The target was a bacterial methylated-DNA--[protein]-cysteine S-methyltransferase, a member of a family known for repairing alkylated DNA. The binder was an antibody Fv, with residues numbered sequentially along each chain. No antibody described here was made or assayed; the structures and the effects on binding alike were computed.

Target sequence: MDFAKIVLEHVSKIPCGKVLTYKELASATGRPRAYRAVGNALHHNPRPLEVPCHRVIKSDGRVGGYIYGSKKKIGLLRQEGIKIEHGRIRNFTK

Starting design, heavy and light chains: VH: QVQLVQSGSEVKKPGASVTVSCKASGYNVDLSNIHWVRQAPGQGLEWIGWINILIDQTNYGQKFEDRVSMTRETSISTAYMELRSLRSDDTAVYYCLTVVPRGGYRFAYWGQGTLVTVSS VL: DIQMTQSPSTLSASVGDRVTITCRASQTIFSHLAWYQQKPGKAPNILIYKASNLANGVPARFSGGGSGTEFTLTISGLQPDDFATYYCQQYFWKSDTFGQGTKVEIK

Modelled complex:
């Protein structure tokens, strides 16, 4: 099974209202230093929204990019109950 | 709110091609993949493939790879499925559908279906 | 493509019965499985996604279970509206496939 499929399988498990960081996702795949390959897999997600790559954020709490733009990503996260100010998850401590 | 409206029924002869259209409305960029599924009379559902309307990527089922083409016209939110070299066993209702997860829920929206009849 | 095998093909039941339909995948699909209900002359409607999540507006008597290669759809307390054909669908990665269907008929 190729790495992109493994990445997106882990993404598919992220519950509504929860997030993972790119770092946490890389670790979950067993390749904790594969940040670029993780980012590439998310960029080429063949099922946006169905596989919730909008729930993957940066380690400092910034929401980051999204295939449909960061405004859309913020909107999706807010619909899920996540509090966001100035592009950053409120009270983020990871 | 999302609505998928398909083109009308078609009657074709063996060897011809058919193109079915699927217009998406609801004005939502979340319509990233349009799937095509068919159902022969009295039979089950058979997946044909999908196209991503926004980035024009396709994925076809093995059975159909040599005969199907999926295209889109983003300015009018319409996907197209062409099936070539028709045979009588291609007689079926052809559906388009999309899947939109929202607020932790998953919605599946189906078109009304298009009957394609292939007869000599 | 991943093959999906449903059983039984036909199921006769009475109102109030508990019925179980099974679906087996030829390889792991993790939990990327949906269940659909279809009535004659109509497009299918989604019941269950991610193997066990009830779709919006679907009655609580429907439940899904399983993961990997073995999945079930259970209807607890069958109602007249539930006599229909049911399909499982895998949606792992890029491709989809459907099971052959299970017709639930009135006994």
């Amino acid at each position: 099974m190729d790495f992109a499929k493994i990445v997106l399988e882990h993404v598919s498990k992220i519950p509504c209202g929860k997030v993972l960081t790119y770092k946490e996702l890389a670790s979950a795949t067993g390749r904790p230093r594969a940040y670029r390959a993780v980012g590439n897999a998310l960029h080429h997600n063949p099922r946006p929204l169905e596989v919730p790559c909008h729930r993957v954020i940066k380690s400092d709490g910034r929401v980051g990019g999204y295939i449909y733009g960061s405004k859309k990503k913020i909107g999706l996260l807010r619909q899920e109950g996540i509090k966001i100010e100035h592009g950053r998850i409120r009270n983020f401590t990871k | 709110q999302v609505q998928l409206v398909q083109s009308g029924s078609e009657v074709k002869k063996p060897g011809a091609s058919v193109t079915v259209s699927c217009k998406a409305s609801g004005y939502n960029v979340d319509l990233s993949n349009i799937h095509w599924v068919r159902q022969a009379p009295g039979q089950g559902l058979e997946w044909i493939g999908w196209i991503n309307i926004l980035i024009d990527q396709t994925n076809y089922g093995q059975k159909f790879e040599d005969r199907v083409s999926m295209t889109r016209e983003t300015s009018i939110s319409t996907a197209y499925m062409e099936l070539r070299s028709l045979r009588s066993d291609d007689t079926a209702v052809y559906y388009c559908l999309t899947v939109v997860p929202r607020g932790g829920y998953r919605f599946a929206y189906w078109g009304q279906g298009t009957l394609v009849t292939v007869s000599s | 493509d991943i093959q999906m095998t449903q059983s039984p093909s036909t199921l006769s039941a009475s109102v109030g019965d508990r019925v179980t339909i099974t679906c087996r995948a030829s390889q792991t699909i993790f939990s990327h499985l949906a269940w659909y209900q279809q009535k004659p002359g109509k497009a299918p409607n989604i019941l269950i996604y991610k193997a066990s999540n009830l779709a919006n507006g679907v009655p609580a008597r429907f439940s899904g279970g399983g993961s990997g290669t073995e999945f079930t759809l259970t209807i607890s307390g069958l109602q007249p509206d539930d006599f229909a054909t049911y399909y499982c669908q895998q949606y792992f990665w890029k491709s989809d496939t459907f099971g052959q269907g299970t017709k639930v008929e009135i006994k």

The site posed a mixed chemical problem. Target Arg47 and Glu50 placed opposite charges close together on a loop that also carried the nonpolar residues Pro46, Pro48 and Leu49. Beside it lay a helix bearing Lys5, Leu8, Glu9 and Ser12, and elsewhere Tyr68 offered an aromatic ring. A binder therefore had to answer both charges while covering greasy surface. In the starting model, heavy Arg106 paired with Glu50 and light Asp96 with Arg47, while light Phe30 and Trp93 covered the helix. This design was the first incumbent.

**Mutant 1: CDR-H1 and CDR-L3**

The edits were heavy p.Asn33Arg and light p.Tyr91Leu. Binding was predicted to be far worse than that of the incumbent, which was retained. Heavy Asn33 had made no lasting contact with the target, and light Tyr91 had only grazed Arg47. No reliable placement was obtained for the mutant, so its new contacts could not be read. The old contacts explain little; one possibility is that an added positive charge was unwelcome in a site containing Arg47.

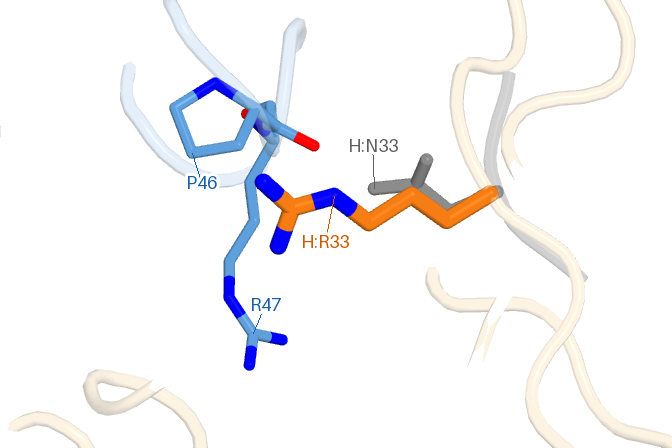
Heavy p.Asn33Arg laid onto the earlier design's pose, with the old side chain gray, the new one orange and target Pro46 and Arg47 blue. These views use one predicted model apiece and draw its polar contacts as dashes; the text counts only contacts that most of the models share.

**Mutant 2: neighbouring CDR-L3 positions**

The edits were light p.Lys94Ser/p.Ser95Tyr. Predicted binding strength was far lower than for the incumbent, which stayed in place. Light Lys94 had lain against Pro46, and the backbones of both residues had hydrogen-bonded to Arg47. The model did not settle on a dependable arrangement for the mutant. Serine is shorter than lysine and probably covered less of Pro46, although the tyrosine may have contributed equally.

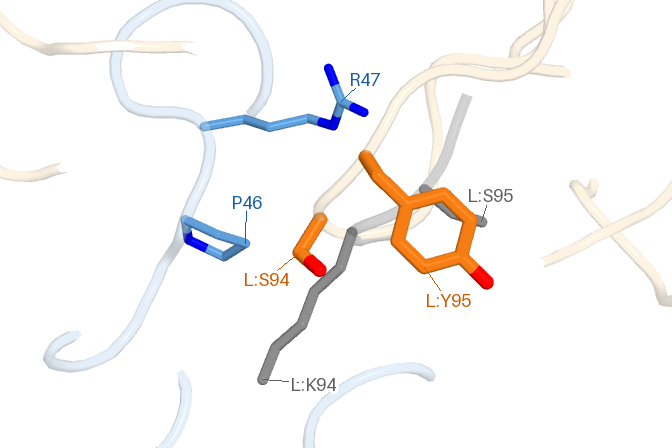
Light p.Lys94Ser/p.Ser95Tyr, with target Pro46 and Arg47.

**Mutant 3: CDR-H3, CDR-L1 and CDR-L3**

The edits were heavy p.Gly103Trp with light p.Phe30Met/p.Phe92Leu. The predicted affinity class was severely compromised, and the incumbent was kept. Light Phe30 had rested on Met1 and Glu9, whereas heavy Gly103 and light Phe92 had made only slight contact, with Cys16 and Glu9 respectively. The mutant's own interface could not be modelled with confidence. Two aromatic rings were lost together, which may have weakened cover over the helix, but the bulky tryptophan cannot be excluded as the cause.

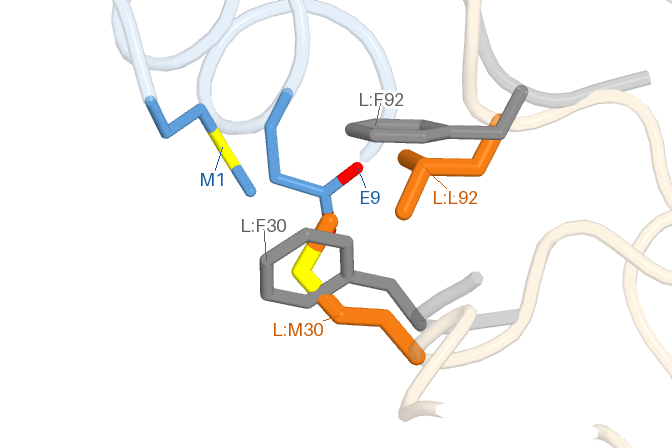
Light p.Phe30Met/p.Phe92Leu laid onto the earlier design's pose, with target Met1 and Glu9.

**Mutant 4: CDR-H3 and CDR-L3**

The edits were heavy p.Val99Lys with light p.Trp93Tyr/p.Lys94Asp. Binding was predicted to be far worse than that of the incumbent, which was not replaced. Heavy Val99 had packed against Glu50; light Trp93 had covered Lys5, Leu8 and Pro46; and light Lys94 had covered Pro46. Both light residues had also bonded to Arg47 through their backbones. The mutant's placement was too uncertain to interpret. Aspartate is shorter than lysine and charged, so it was probably a poor cover for Pro46, but the three edits were not separated.

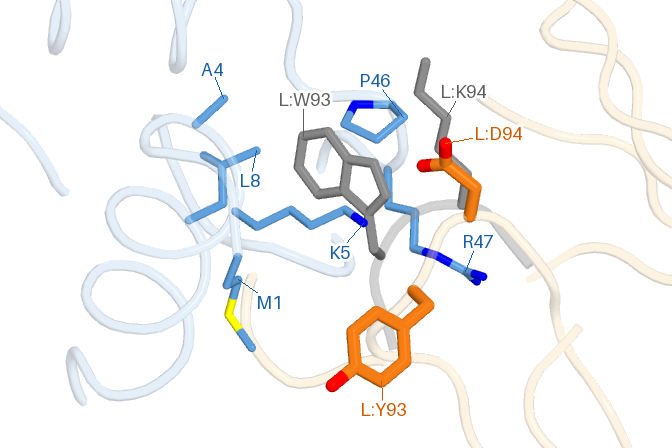
Light p.Trp93Tyr/p.Lys94Asp laid onto the earlier design's pose, with target Met1, Ala4, Lys5, Leu8, Pro46 and Arg47.

**Mutant 5: CDR-H1 and CDR-L3**

The edits were heavy p.Ser32Thr and light p.Ser95Thr. Predicted binding strength was higher than for the incumbent, and both edits were carried forward. Heavy Ser32 had lacked a steady contact, whereas Thr32 packed against Leu49. Light Thr95 kept the backbone hydrogen bond to Arg47. Elsewhere, light His32 lost its hydrogen bond to Ser12, and light Lys94 its backbone bond to Arg47. Threonine's additional methyl group plausibly suited nonpolar Leu49, though the two edits were not tested apart.

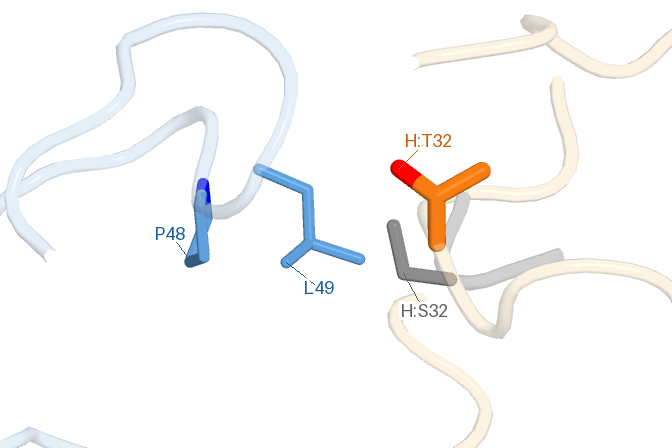
Heavy p.Ser32Thr, with the old binder laid onto the new pose and target Pro48 and Leu49 drawn.

**Mutant 6: CDR-L3 again**

The edits were light p.Lys94Asp/p.Thr95Trp. The predicted affinity class was severely compromised, and the incumbent was unchanged. Light Lys94 had packed on Pro46, and Thr95 had held Arg47 through its backbone. No trustworthy pose emerged for the mutant. Tryptophan is far larger than threonine and may have disturbed a position whose recorded contact needed no side chain; the aspartate could also have been responsible.

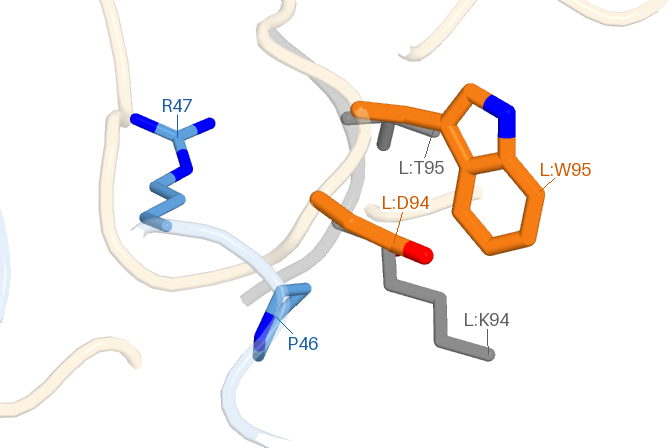
Light p.Lys94Asp/p.Thr95Trp, with target Pro46 and Arg47.

**Mutant 7: CDR-H2 and CDR-L3**

The edits were heavy p.Asn52Tyr/p.Leu54Ile and light p.Asp96Glu. Binding was predicted to be far worse than that of the incumbent, which was retained. Heavy Asn52 had hydrogen-bonded to Tyr68, heavy Leu54 had packed on the same ring, and light Asp96 had formed a salt bridge with Arg47. The replacement contacts could not be established. Tyrosine is much bulkier than asparagine and may not have fitted beside Tyr68, but no edit was isolated.

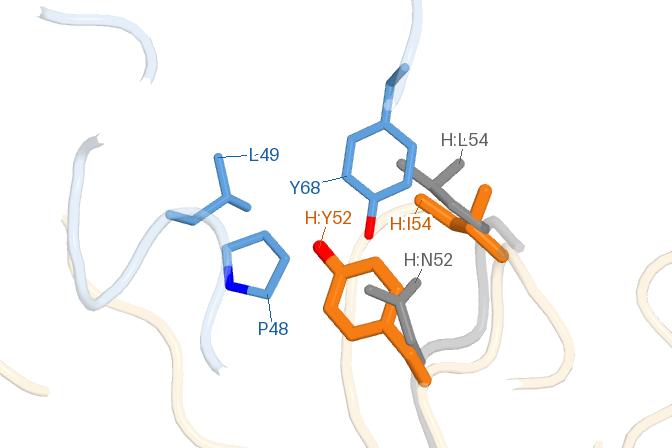
Heavy p.Asn52Tyr/p.Leu54Ile, with target Pro48, Leu49 and Tyr68.

**Mutant 8: CDR-H2 and CDR-L3**

The edits were heavy p.Leu54Gly/p.Asp56Gly and light p.Trp93Tyr. Predicted binding strength was higher than for the incumbent, and all three edits were carried forward. Heavy Leu54 gave up its packing on Tyr68, but heavy Gln57 now packed there. Asp56 had no steady contact before or after the change. Light Tyr93 kept Lys5, Leu8, Pro46 and the backbone bond to Arg47, losing only Ala4. Heavy Asn28 and Leu31 gained contacts with Gln79, while light Lys50 lost a hydrogen bond to the backbone of Ser12. The retained aromatic ring at light 93 probably preserved the core contact; the source of the gain was not isolated.

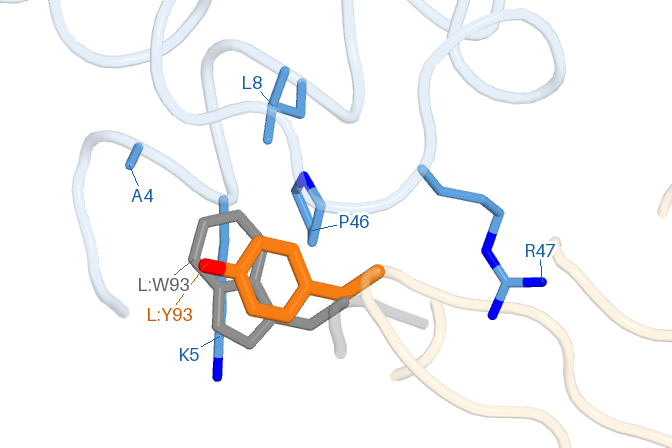
Light p.Trp93Tyr, with target Ala4, Lys5, Leu8, Pro46 and Arg47.

**Mutant 9: CDR-H2 and CDR-L3**

The edits were heavy p.Gln57Lys and light p.Tyr93Gly/p.Lys94Thr. The predicted affinity class was severely compromised, and the incumbent remained. Heavy Gln57 had hydrogen-bonded to and packed on Tyr68. Light Tyr93 had covered Lys5, Leu8 and Pro46, with Lys94 also on Pro46. The mutant's contacts could not be assigned. Glycine has no side chain with which to replace the tyrosine, a likely but unproven contribution to the loss.

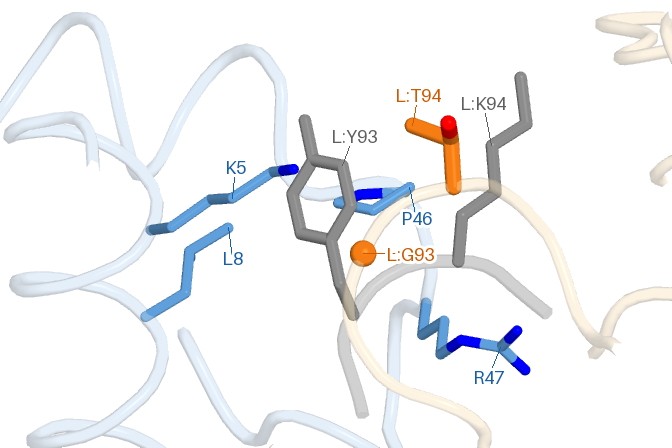
Light p.Tyr93Gly/p.Lys94Thr, with target Lys5, Leu8, Pro46 and Arg47.

**Mutant 10: both CDR3 loops and CDR-H2**

The edits were heavy p.Gln57Glu/p.Arg102Leu and light p.Tyr93Asn. Binding was predicted to be far worse than that of the incumbent, which held its place. Besides the contacts of heavy Gln57 and light Tyr93 already described, heavy Arg102 had packed on Cys16 and hydrogen-bonded to the backbone of Gln79. The model left the mutant's placement unresolved. Leucine cannot form that side-chain hydrogen bond, which may have mattered, as may the loss of the ring at light 93.

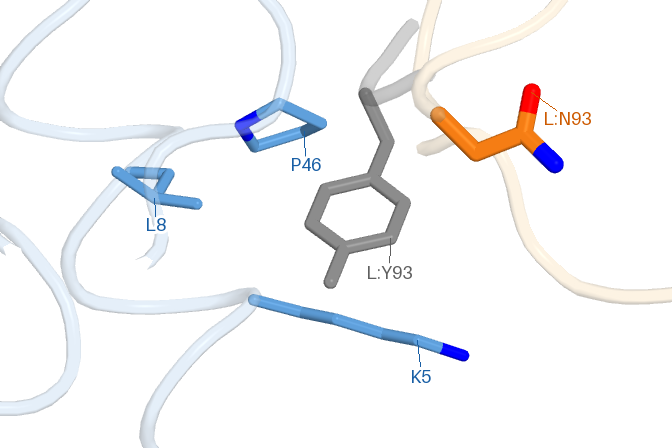
Light p.Tyr93Asn, with target Lys5, Leu8 and Pro46.

**Mutant 11: CDR-H1 and CDR-L3**

The edits were heavy p.Asn33Arg and light p.Phe92Met/p.Tyr93Ala. Predicted binding strength was far lower than for the incumbent, which was kept. Heavy Asn33 had hydrogen-bonded to Glu50. In the mutant the binder adopted a different pose: heavy Arg33 bonded to the backbone of Gly17 and lay near like-charged Lys18, light Met92 moved from Lys5 to Ile14 and Leu20, and light Ala93 bonded through its backbone to Lys18. Alanine is too small to replace the tyrosine's broad contact, which may have helped release the original pose.

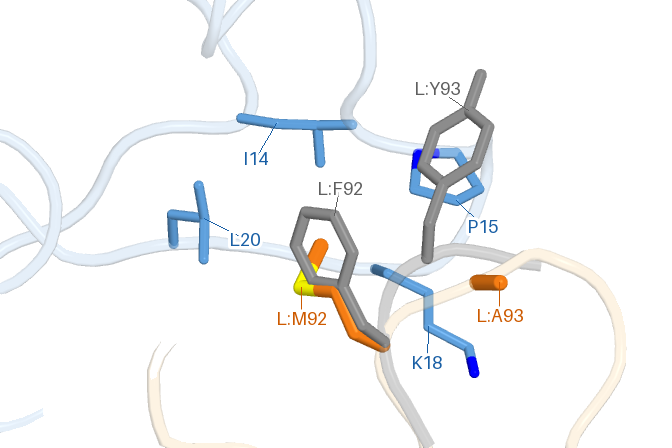
Light p.Tyr93Ala/p.Phe92Met, with the old binder laid onto the new pose and target Ile14, Pro15, Lys18 and Leu20 drawn.

**Mutant 12: CDR-H1 and CDR-H2**

The edits were heavy p.Asn33Arg/p.Asn59Met. The predicted affinity class was severely compromised, and the incumbent was not displaced. The pose shifted, and the hydrogen bond from heavy Asn33 to Glu50 was replaced by an Arg33 lying near Lys18. Heavy Asn59 had made only marginal contact with Pro46, and Met59 made none that lasted. Heavy Asp30 also lost its salt bridge with Lys72, and Asn28 and Leu31 lost Gln79. Repulsion between Arg33 and Lys18 is a plausible contributor.

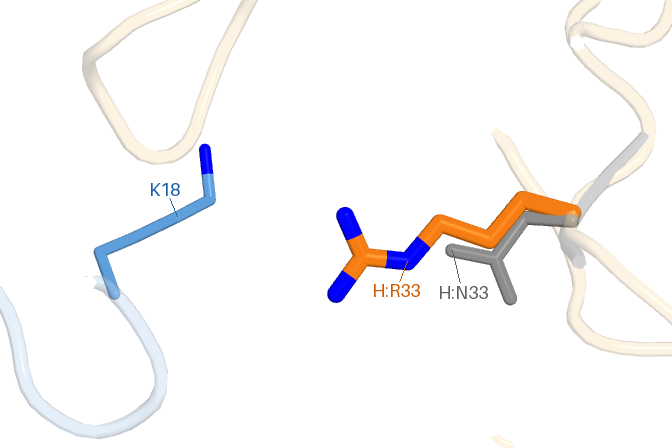
Heavy p.Asn33Arg, with the old binder laid onto the new pose and target Lys18 drawn.

**Mutant 13: CDR-H1 and CDR-L1**

The edits were heavy p.Leu31Ser/p.Asn33Phe and light p.Phe30Leu. Binding was predicted to be far worse than that of the incumbent, which was retained. Heavy Leu31 had packed on Gln79, heavy Asn33 had bonded to Glu50, and light Phe30 had covered Met1 and Glu9. The mutant gave no pose firm enough to analyse. Phenylalanine cannot offer asparagine's side-chain hydrogen bond, a possible cause among three.

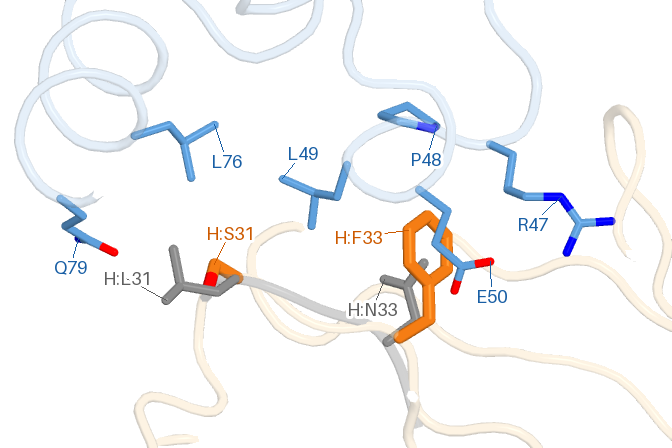
Heavy p.Asn33Phe/p.Leu31Ser laid onto the earlier design's pose, with target Arg47, Pro48, Leu49, Glu50, Leu76 and Gln79.

**Mutant 14: CDR-L1 and CDR-L3**

The edits were light p.Phe30Arg/p.Asp96Glu. Predicted binding strength was far lower than for the incumbent, which stood unchanged. Light Phe30 had packed on Met1 and Glu9, and light Asp96 had paired with Arg47. The fate of both contacts was unclear in the model. Arginine lacks an aromatic ring, and its possible attraction to Glu9 evidently did not compensate; the longer glutamate may also have contributed.

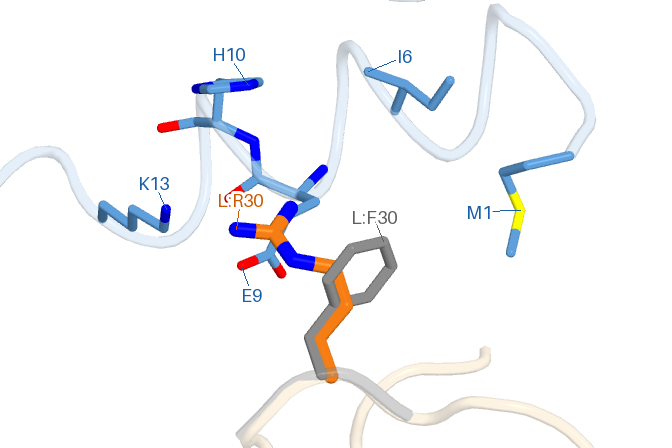
Light p.Phe30Arg laid onto the earlier design's pose, with target Met1, Ile6, Glu9, His10 and Lys13.

**Mutant 15: CDR-H1, CDR-H2 and CDR-L2**

The edits were heavy p.Asn28Leu/p.Ile55Leu and light p.Ala55Lys. The predicted affinity class was improved, and all three edits were carried forward. The pose shifted: heavy Leu28 exchanged a hydrogen bond with Gln79 for packing on Leu49, and heavy Leu55 stayed on Tyr68. Light residue 55 made no steady contact in either form. Heavy Leu31 moved from Gln79 to Leu49 and Tyr68, and heavy Asp30 exchanged its salt bridge with Lys72 for a backbone hydrogen bond to Tyr68. Heavy Asn33 lost its bond to Glu50. The gain may reflect greater nonpolar contact around Leu49, outweighing the lost polar contacts.

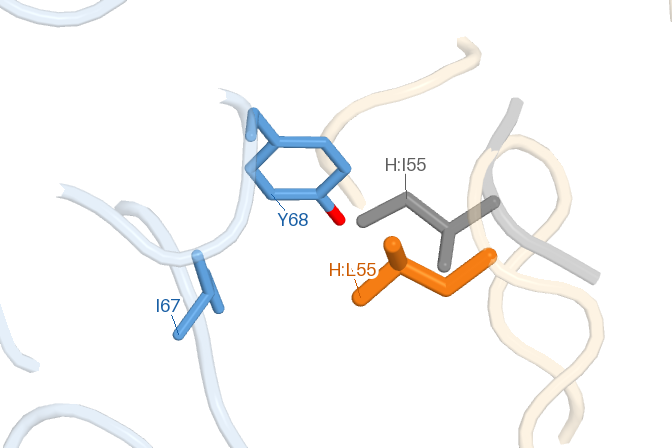
Heavy p.Ile55Leu, with the old binder laid onto the new pose and target Ile67 and Tyr68 drawn.

**Mutant 16: three consecutive CDR-L3 positions**

The edits were light p.Tyr91Ser/p.Phe92Tyr/p.Tyr93Phe. Binding was predicted to be on par with that of the incumbent, so the edits were not carried forward. Ser91 kept the backbone bond to Arg47, Tyr92 kept Lys5 but lost Met1, and Phe93 kept every contact of Tyr93. In the heavy chain, Tyr27 gained Gln79 and Leu28 gained Leu76, while Asp30 lost its backbone bond to Tyr68 and Leu31 lost Leu76. Aromatic rings remained at light 92 and 93, which probably explains the small net effect.

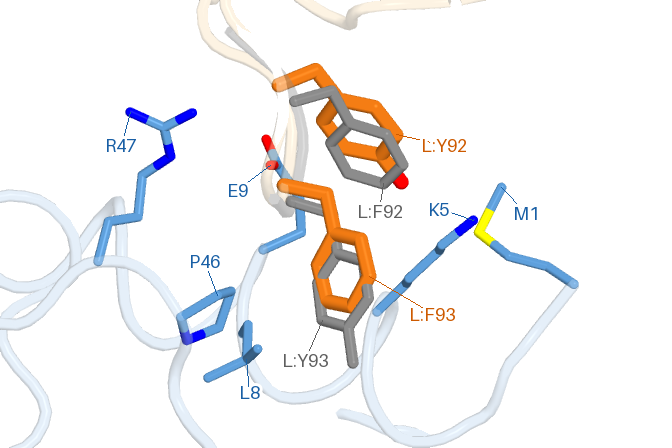
Light p.Tyr93Phe/p.Phe92Tyr, with target Met1, Lys5, Leu8, Glu9, Pro46 and Arg47.

**The best design**

The best design overall was Mutant 15, predicted to bind far better than the starting design. It carried heavy p.Ser32Thr/p.Leu54Gly/p.Asp56Gly/p.Asn28Leu/p.Ile55Leu and light p.Ser95Thr/p.Trp93Tyr/p.Ala55Lys.

Final design, heavy and light chains: VH: QVQLVQSGSEVKKPGASVTVSCKASGYLVDLTNIHWVRQAPGQGLEWIGWINIGLGQTNYGQKFEDRVSMTRETSISTAYMELRSLRSDDTAVYYCLTVVPRGGYRFAYWGQGTLVTVSS VL: DIQMTQSPSTLSASVGDRVTITCRASQTIFSHLAWYQQKPGKAPNILIYKASNLKNGVPARFSGGGSGTEFTLTISGLQPDDFATYYCQQYFYKTDTFGQGTKVEIK

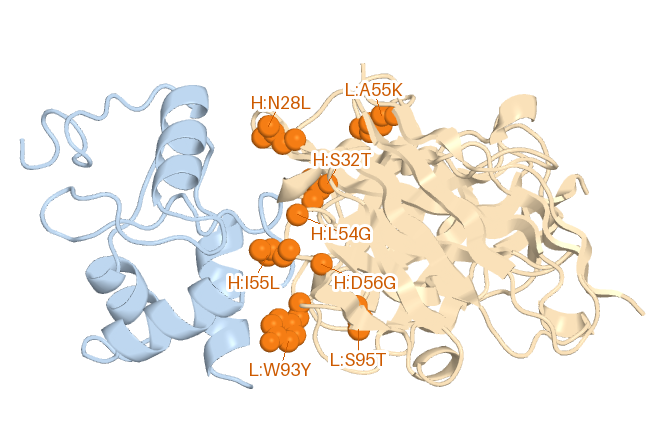
The whole final complex, with the target pale blue, the binder pale orange and the side chains that differ from the start shown as orange spheres.

**What this target wants from a binder**

The predictions favored an aromatic side chain at light 93, over Lys5, Leu8 and Pro46. Tryptophan, tyrosine and phenylalanine all kept this contact, whereas glycine, asparagine and alanine appeared only in mutants that fared far worse. Phenylalanine at light 30, against Met1 and Glu9, was also favored: methionine, leucine and arginine all accompanied large losses. At light 92, an aromatic residue appeared the safer choice.

Around Arg47, the predictions favored keeping light Asp96 for its salt bridge, a small residue at light 95, and lysine at light 94 to cover Pro46. Glutamate at 96, tyrosine or tryptophan at 95, and serine, threonine or aspartate at 94 were all associated with large losses. Because these edits always came in combination, the blame at any one position remains uncertain.

On the heavy chain, leucines at 28 and 31 and threonine at 32 suited the nonpolar surface around Leu49, while Asn52 and Leu55 engaged Tyr68. Val99, Pro101 and Arg106 together addressed Glu50. Asn33 was best left alone, since arginine failed there in three different combinations and phenylalanine in one. Overall, the predictions favored adding modest nonpolar contacts at the edge while preserving the aromatic and charged core, and avoiding new positive charge at heavy 33 or loss of the ring at light 93.